# A helical minibinder against ribosomal protein L17, one side chain at a time

The surface this minibinder covered on 50S ribosomal protein L17, from Pseudomonadota, was mostly helical, with a few loop residues at its margins. It combined hydrophobic leucine, isoleucine and phenylalanine side chains with arginines, lysines and some smaller polar residues. The binder, 67 residues long, met it with two helices.

Target sequence: MKHNHKLSKISKKSSHRILMFRNMINSLIKYETIKTTLVKAKALRRLIEPIITKGKKNTLSNIRYIFNKLRNRINTKKIFKILSPFYNKRNGGYIKILKLGYRKNDNAHIALIKFTDR

Starting binder sequence: HGPLTKEQREFLLAMRSFASDLLQENLEEAQERVENGIDVEADKAAIAEIRKQMRLFVKLFGKALAQ

Predicted starting complex, target first:
């Protein structure tokens, strides 16, 4: 296998981003509301909505998918037992993003991401 | 492809433990509803589906862990 500094740095950055989003999605499931940048909030919404949809059916395929995404026993159980059943009659629209303005230091657009009607 | 790393094996075992517990809990809850006469036909169908998922679970995880 050829090792290239540029490719190696891209691979490490991708792994760090995956771990960051896993940690954030677990926080969102645990606390049901978190504050982050708007860009990250939109990315989190794209990740969490399929998880809620799949969590409505306790098939082995869905269990593997969600456990692999979260790697957290408590939060995975919360998806299947609490959050997904709460949205059972809704197809999508589980997440609300509220814009909170800009962070003073770097002008990052800040947002609140939360579960709808909770 | 190749043999499972220690981390990969530990993850599969953790997922097996979680899935087994979750399916067993769902089975017991559905059986309890049937015994109490609540929505018997829907819960009988749910029990059959859960048992199907448990059989598939044993087959798939047995294959994965044998590598």
């Amino acid at each position: 296998m050829k090792h290239n500094h540029k490719l190696s740095k891209i691979s490490k950055k991708s792994s760090h981003r995956i771990l960051m989003f896993r940690n954030m999605i677990n926080s969102l499931i645990k606390y049901e509301t978190i504050k982050t940048t708007l860009v990250k909030a939109k990315a989190l919404r794209r990740l969490i909505e399929p998880i809620i949809t799949k969590g409505k059916k306790n098939t082995l395929s869905n269990i593997r998918y969600i456990f692999n995404k979260l790697r957290n026993r408590i939060n995975t159980k919360k998806i299947f037992k609490i959050l997904s059943p709460f949205y059972n009659k809704r197809n999508g629209g589980y997440i609300k993003i509220l814009k909170l303005g800009y962070r003073k230091n770097d002008n990052a657009h800040i947002a609140l991401i939360k579960f709808t009607d909770r | 492809h190749g043999p499972l790393t220690k981390e990969q094996r530990e993850f599969l075992l953790a997922m097996r433990s979680f899935a087994s517990d979750l399916l067993q809990e769902n089975l017991e809850e559905a059986q309890e509803r049937v015994e109490n006469g609540i929505d018997v036909e829907a819960d009988k169908a749910a029990i059959a589906e859960i048992r199907k998922q448990m059989r598939l679970f044993v087959k798939l995880f047995g294959k994965a862990l044998a590598q």

All the structures and binding effects described here were predicted by computation, and none was measured. A script chose the mutations, and each mutant was ranked against the template, meaning the best design up to that point. The starting binder was the first template.

## Helix 1 and the target's basic and hydrophobic residues

The first mutant carried p.Glu25Trp, at a helix 1 position where glutamate formed a salt bridge with target Lys77. In the prediction, this mutation seemed to hurt binding badly, and it was dropped. The mutant could not be placed reliably on the target. Tryptophan removed a negative charge beside a lysine and added a bulky ring, and either change could have been responsible.

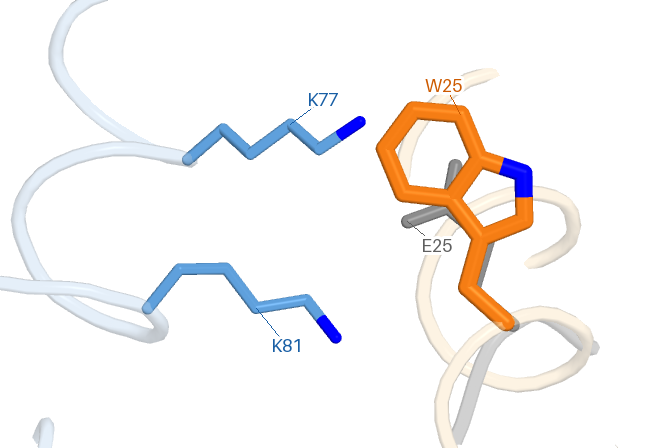
The p.Glu25Trp mutant laid onto the template's pose, with the old side chain in gray, the new one in orange, and target Lys77 and Lys81 in blue. Throughout, dashed lines are the polar contacts of just the one model drawn; the discussion ignores those that don't recur across predictions.

One residue along, p.Asn26Asp replaced an amide that hydrogen-bonded to target Lys81. Relative to the template, it was predicted to give an equivalent binder, so asparagine stayed. The aspartate made a salt bridge with Lys81 and a hydrogen bond to target Asn58, while binder Glu25 also paired with Lys81. Binder Glu29 already engaged that lysine in the template, so more negative charge may have had little to add.

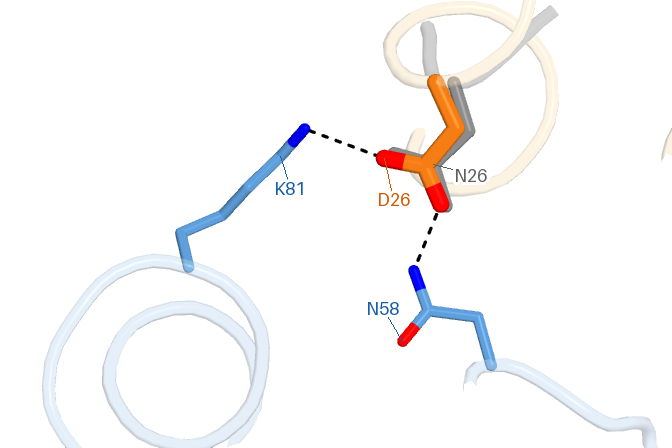
Binder mutation p.Asn26Asp with target Asn58 and Lys81.

The mutation p.Phe18Trp enlarged a helix 1 ring that nestled among target Ile63, Phe67, Arg73, Thr76 and Lys77. This mutant's affinity was estimated to be far lower than the template's, and it was set aside. No trustworthy bound arrangement emerged. The likely explanation was that the larger indole, with its polar NH, did not fit a site that accommodated a plain phenyl ring.

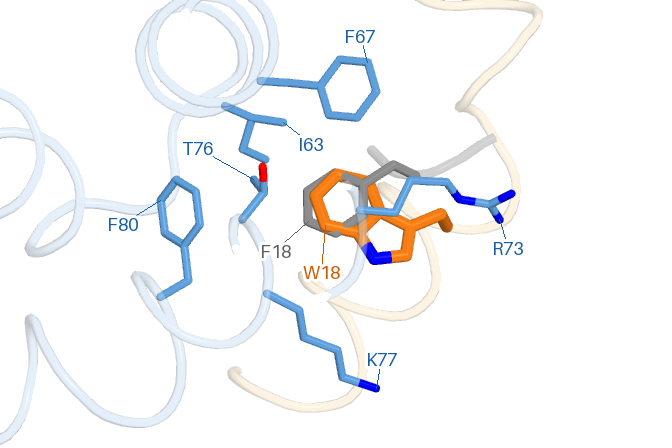
Binder mutation p.Phe18Trp with target Ile63, Phe67, Arg73, Thr76, Lys77 and Phe80.

With p.Asp21Lys, the charge was reversed on a helix 1 residue that had a salt bridge to target Arg73. As modelled, the mutation seemed to hurt binding and was not kept. Its position on the target was too uncertain for contacts to be read. Lysine presumably turned an attraction to the arginine into a repulsion.

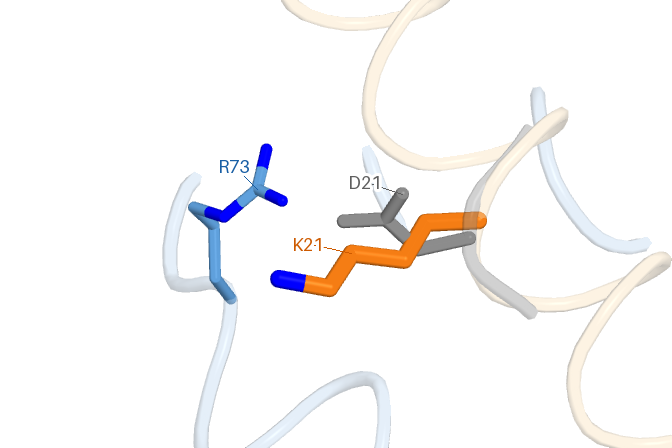
Binder mutation p.Asp21Lys with target Arg73.

Next, p.Leu22Pro changed a helix 1 leucine that lay against target Ile63 and Phe80. Compared with the template, it was expected to make a much poorer binder, and leucine was retained. The complex had no dependable geometry. Proline lacks the backbone NH needed for helical hydrogen bonding, so it probably distorted the helix as well as giving up leucine's hydrophobic reach.

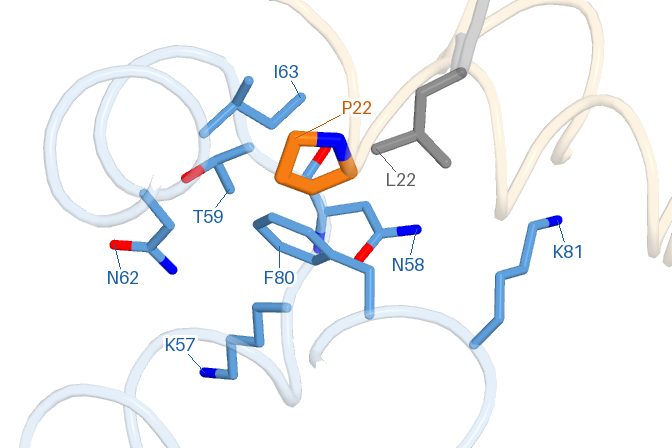
The p.Leu22Pro mutant laid onto the template's pose, with target Lys57, Asn58, Thr59, Asn62, Ile63, Phe80 and Lys81.

Back at binder position 21, p.Asp21Glu lengthened the acid paired with target Arg73. The estimated affinity was close to that of the template, which stayed unchanged. Glutamate kept the Arg73 salt bridge and also reached target Lys77. Taken with the lysine mutant, this suggested that the sign of the charge mattered more here than the length of the side chain.

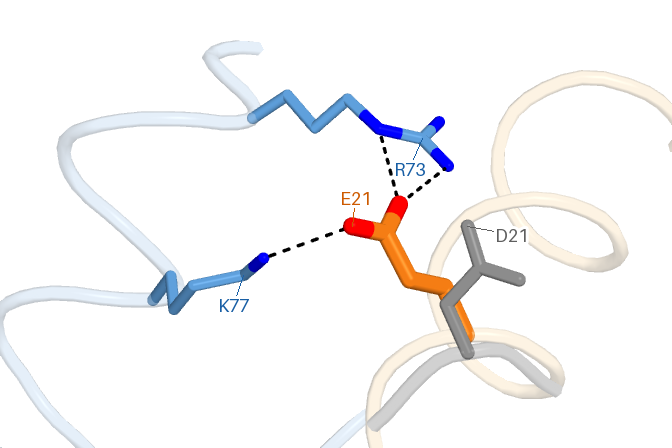
Binder mutation p.Asp21Glu with target Arg73 and Lys77.

Earlier in helix 1, p.Ala14Asp put an acid where alanine rested on target Phe67. It seemed not to matter for predicted binding and was not carried forward. The aspartate still touched Phe67 and added a salt bridge with target Arg73, and binder Glu25 gained one with target Lys81. The cost of partly stripping water from a carboxylate beside an aromatic ring may have cancelled those gains.

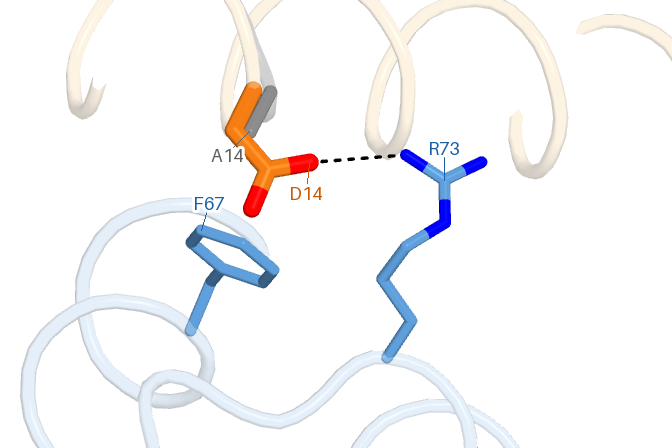
Binder mutation p.Ala14Asp with target Phe67 and Arg73.

## Both helices around target Leu60, Ile63 and Phe67

On helix 2, p.Phe61Trp replaced a ring that only grazed target Leu60. Relative to the template, the result was an equivalent binder in the calculation, and phenylalanine stayed. Tryptophan made the same marginal contact, so the extra ring area probably lay mostly outside the interface.

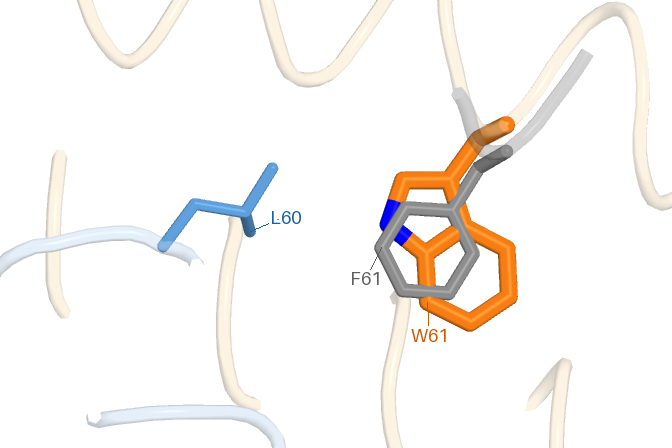
Binder mutation p.Phe61Trp with target Leu60.

The p.Met15Ile mutant altered a helix 1 methionine that stretched across target Arg64 and Phe67. Its affinity was estimated to be near the template's, and it was not adopted. The shorter, branched isoleucine kept Phe67 but lost Arg64, while binder Ala19 came into contact with target Ile63. One small piece of packing may simply have replaced another.

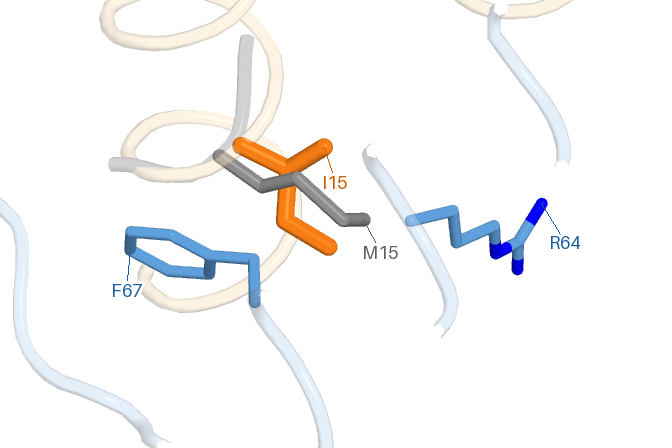
Binder mutation p.Met15Ile with target Arg64 and Phe67.

In p.Asn26Ser, a short hydroxyl side chain replaced the asparagine hydrogen-bonded to target Lys81. This appeared to make no real difference to computed binding, and the template stood. Serine hydrogen-bonded to target Asn58 instead. Since asparagine, aspartate and serine all ranked alike, the position seemed to accept small polar residues without depending on a particular partner.

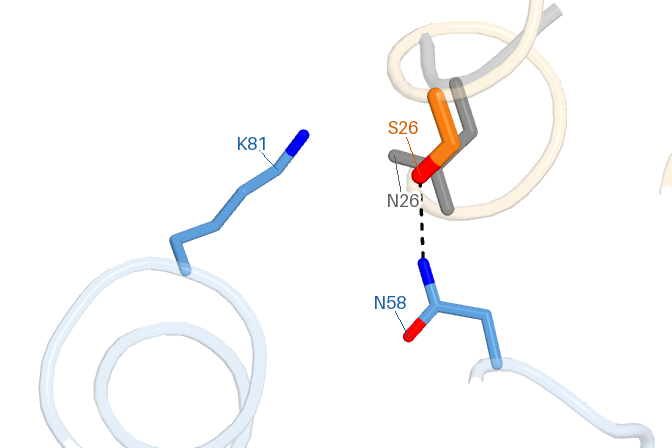
Binder mutation p.Asn26Ser with target Asn58 and Lys81.

The mutation p.Phe18Gln put a flexible amide in place of the ring surrounded by target Ile63, Phe67, Arg73, Thr76 and Lys77. Against the template, it made a far poorer predicted binder and was discarded. No convincing binding mode was found. Glutamine likely could not reproduce the flat, nonpolar surface of phenylalanine, and an amide is costly to bury without hydrogen-bond partners.

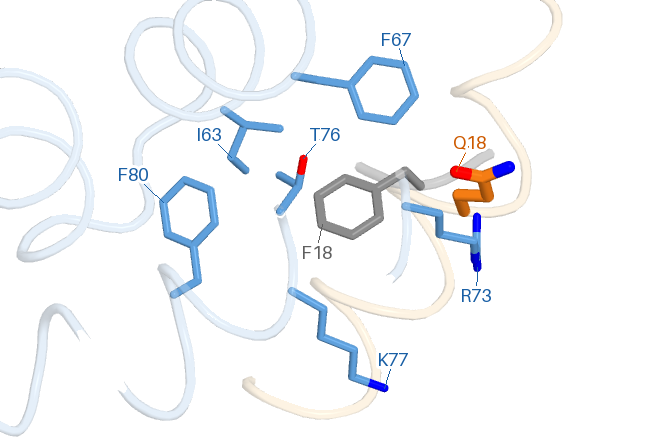
The p.Phe18Gln mutant laid onto the template's pose, with target Ile63, Phe67, Arg73, Thr76, Lys77 and Phe80.

On helix 2 again, p.Leu56Phe enlarged a side chain that just brushed target Leu60. The affinity estimate was about level with the template's, so leucine remained. Phenylalanine did settle against target Leu60, but the closer contact brought no evident benefit, and the contacts alone did not explain why.

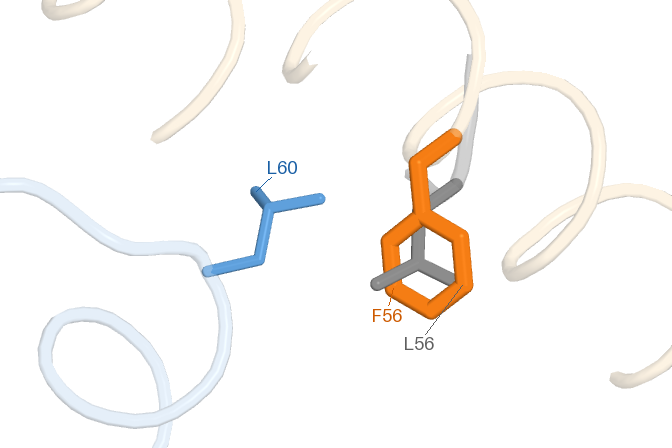
Binder mutation p.Leu56Phe with target Leu60.

With p.Ser17Asn, an amide replaced a helix 1 serine that scarcely reached target Arg73. Modelled binding seemed indifferent to the mutation, which was left out. Asparagine's contact with the arginine was just as faint, as would be expected for a position at the rim of the interface.

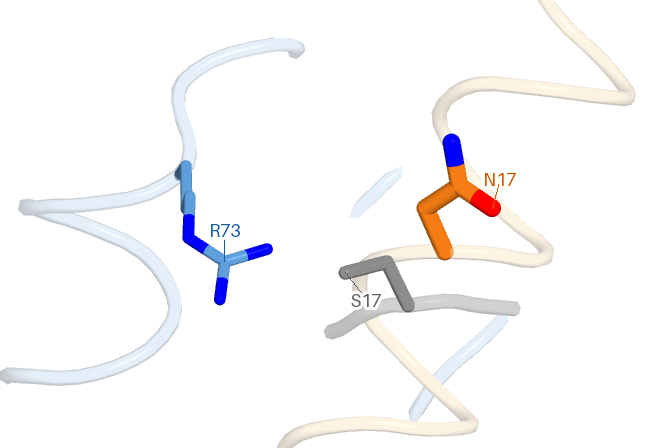
Binder mutation p.Ser17Asn with target Arg73.

The p.Phe61Ile mutant exchanged the helix 2 ring that skimmed target Leu60 for a branched aliphatic group. It was predicted to bind about as well as the template, which was kept. Isoleucine had no persistent contact with the target. Together with the tryptophan result, that implied that binder position 61 contributed little to the interface.

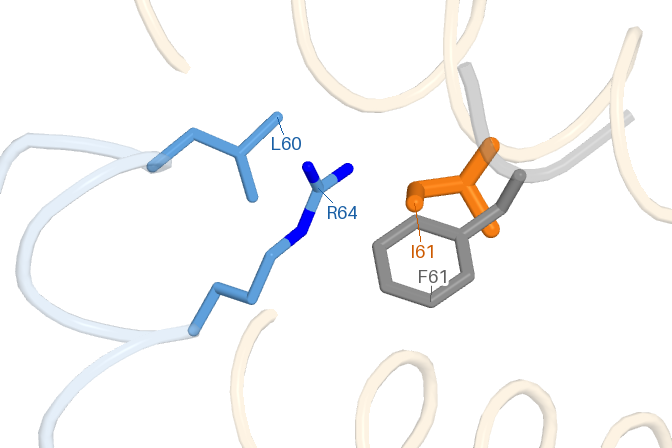
Binder mutation p.Phe61Ile with target Leu60 and Arg64.

One turn back along helix 2, p.Phe57Ala substituted a methyl group for a side chain whose ring sat against target Leu60. In the prediction it seemed to help binding greatly, and this mutant became the template. Alanine still touched target Leu60, and new contacts appeared elsewhere: binder Met15 met target Asn68, binder Asn26 hydrogen-bonded to target Asn58, and the binder's own Leu60 reached target Arg64. Gains on both helices suggested that the ring had been propping the proteins apart, and that a smaller residue let them seat more closely.

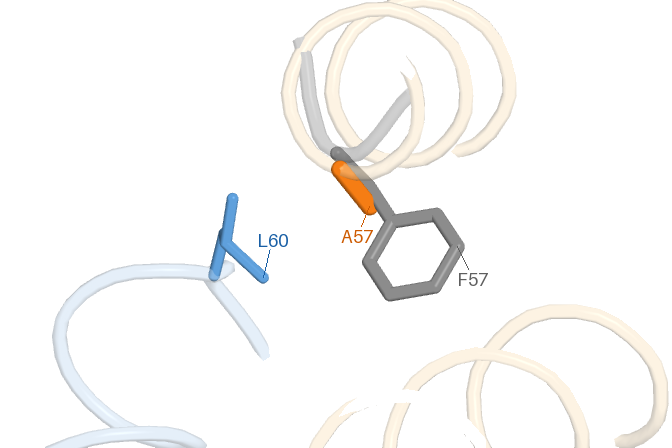
Binder mutation p.Phe57Ala with target Leu60.

On the Ala57 template, p.Leu60Tyr changed the helix 2 leucine that contacted target Leu60 and Arg64. Relative to that template, it made a better predicted binder, and it was carried forward with Ala57. Tyrosine preserved the packing and added a hydrogen bond to Arg64. It plausibly suited this mixed patch because its ring could cover nonpolar atoms while its hydroxyl engaged the arginine.

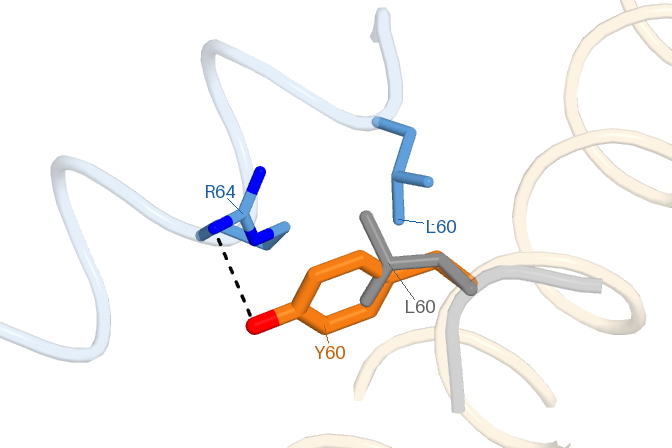
Binder mutation p.Leu60Tyr with target Leu60 and Arg64.

## Packing sites at binder positions 18 and 57

The mutation p.Phe18Tyr added a hydroxyl to the helix 1 ring, which in this template touched target Ile63, Phe67, Arg73, Thr76, Lys77 and Phe80. The mutant's affinity was estimated to be far below the template's, so phenylalanine was kept. Tyrosine retained most of the packing and hydrogen-bonded to the backbone of Lys77, but lost Phe80. The new bond probably did not repay the cost of fitting a hydroxyl into a snug, largely nonpolar site. Tryptophan and glutamine had also changed the shape and introduced polar atoms here.

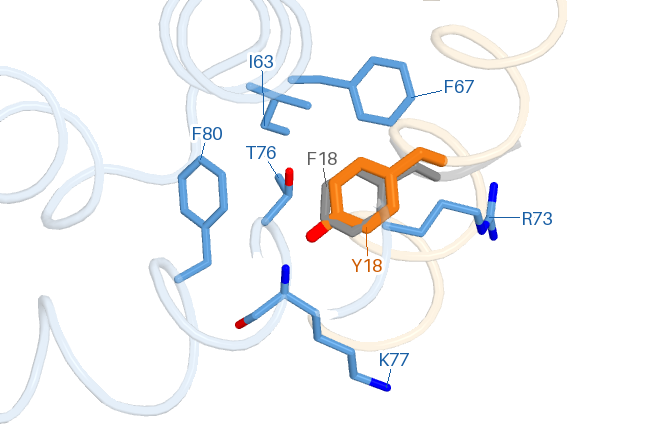
Binder mutation p.Phe18Tyr with target Ile63, Phe67, Arg73, Thr76, Lys77 and Phe80.

On helix 2, p.Ala57Ser added a hydroxyl to the alanine resting on target Leu60. It seemed not to matter for computed binding, and alanine stayed. Serine held the same contact, which supported the inference that small size counted for more than hydrophobicity at this position.

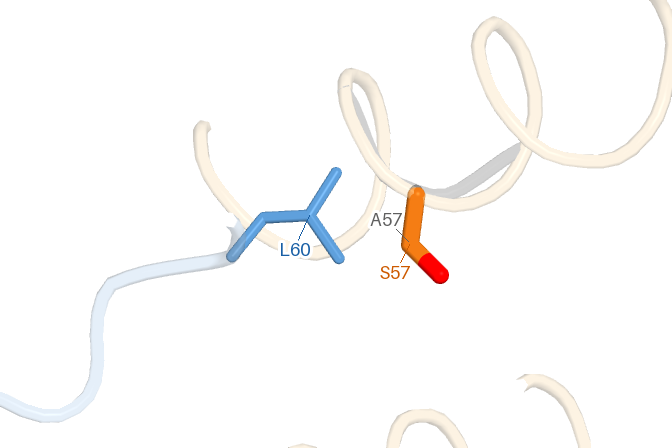
Binder mutation p.Ala57Ser with target Leu60.

## The interface as a whole

The top-ranked design carried p.Phe57Ala and p.Leu60Tyr. It was predicted to bind far better than the starting binder, and its interface was modelled with confidence.

Final binder sequence: HGPLTKEQREFLLAMRSFASDLLQENLEEAQERVENGIDVEADKAAIAEIRKQMRLAVKYFGKALAQ

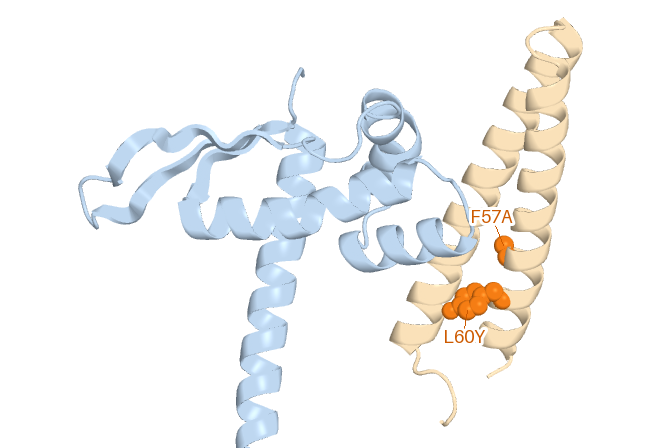
The whole final complex, with the target in pale blue, the binder in pale orange, and the side chains changed by p.Phe57Ala and p.Leu60Tyr as orange spheres.

The predictions favored a hydrophobic face on helix 1, built around binder Phe18 and Leu22 and laid over target Ile63, Phe67 and Phe80. Position 18 needed phenylalanine among the residues tried, with tryptophan, tyrosine and glutamine all to be avoided, as was proline at 22. Binder Phe11, Ala14, Met15 and Leu23 completed the face. Positions 14 and 15 each tolerated the one substitution tried, while 11 and 23 went untested.

Alongside that face, the models favored acids at binder positions 21 and 25, opposite target Arg73 and Lys77. Either acid served at 21, whereas lysine there or tryptophan at 25 weakened predicted binding. Small polar residues sufficed at 26, and extra salt bridges brought no clear gain. Binder Glu29 paired with target Lys81 but was never varied.

On helix 2, the untested Gln53 contacted target Thr59 and the backbone of target Leu60, and mutations at binder positions 56 and 61 changed little. What the predictions favored on this helix was a small residue at binder position 57, alanine or serine rather than a bulky phenylalanine, together with a tyrosine at 60 that could lie against target Leu60 and hydrogen-bond to target Arg64.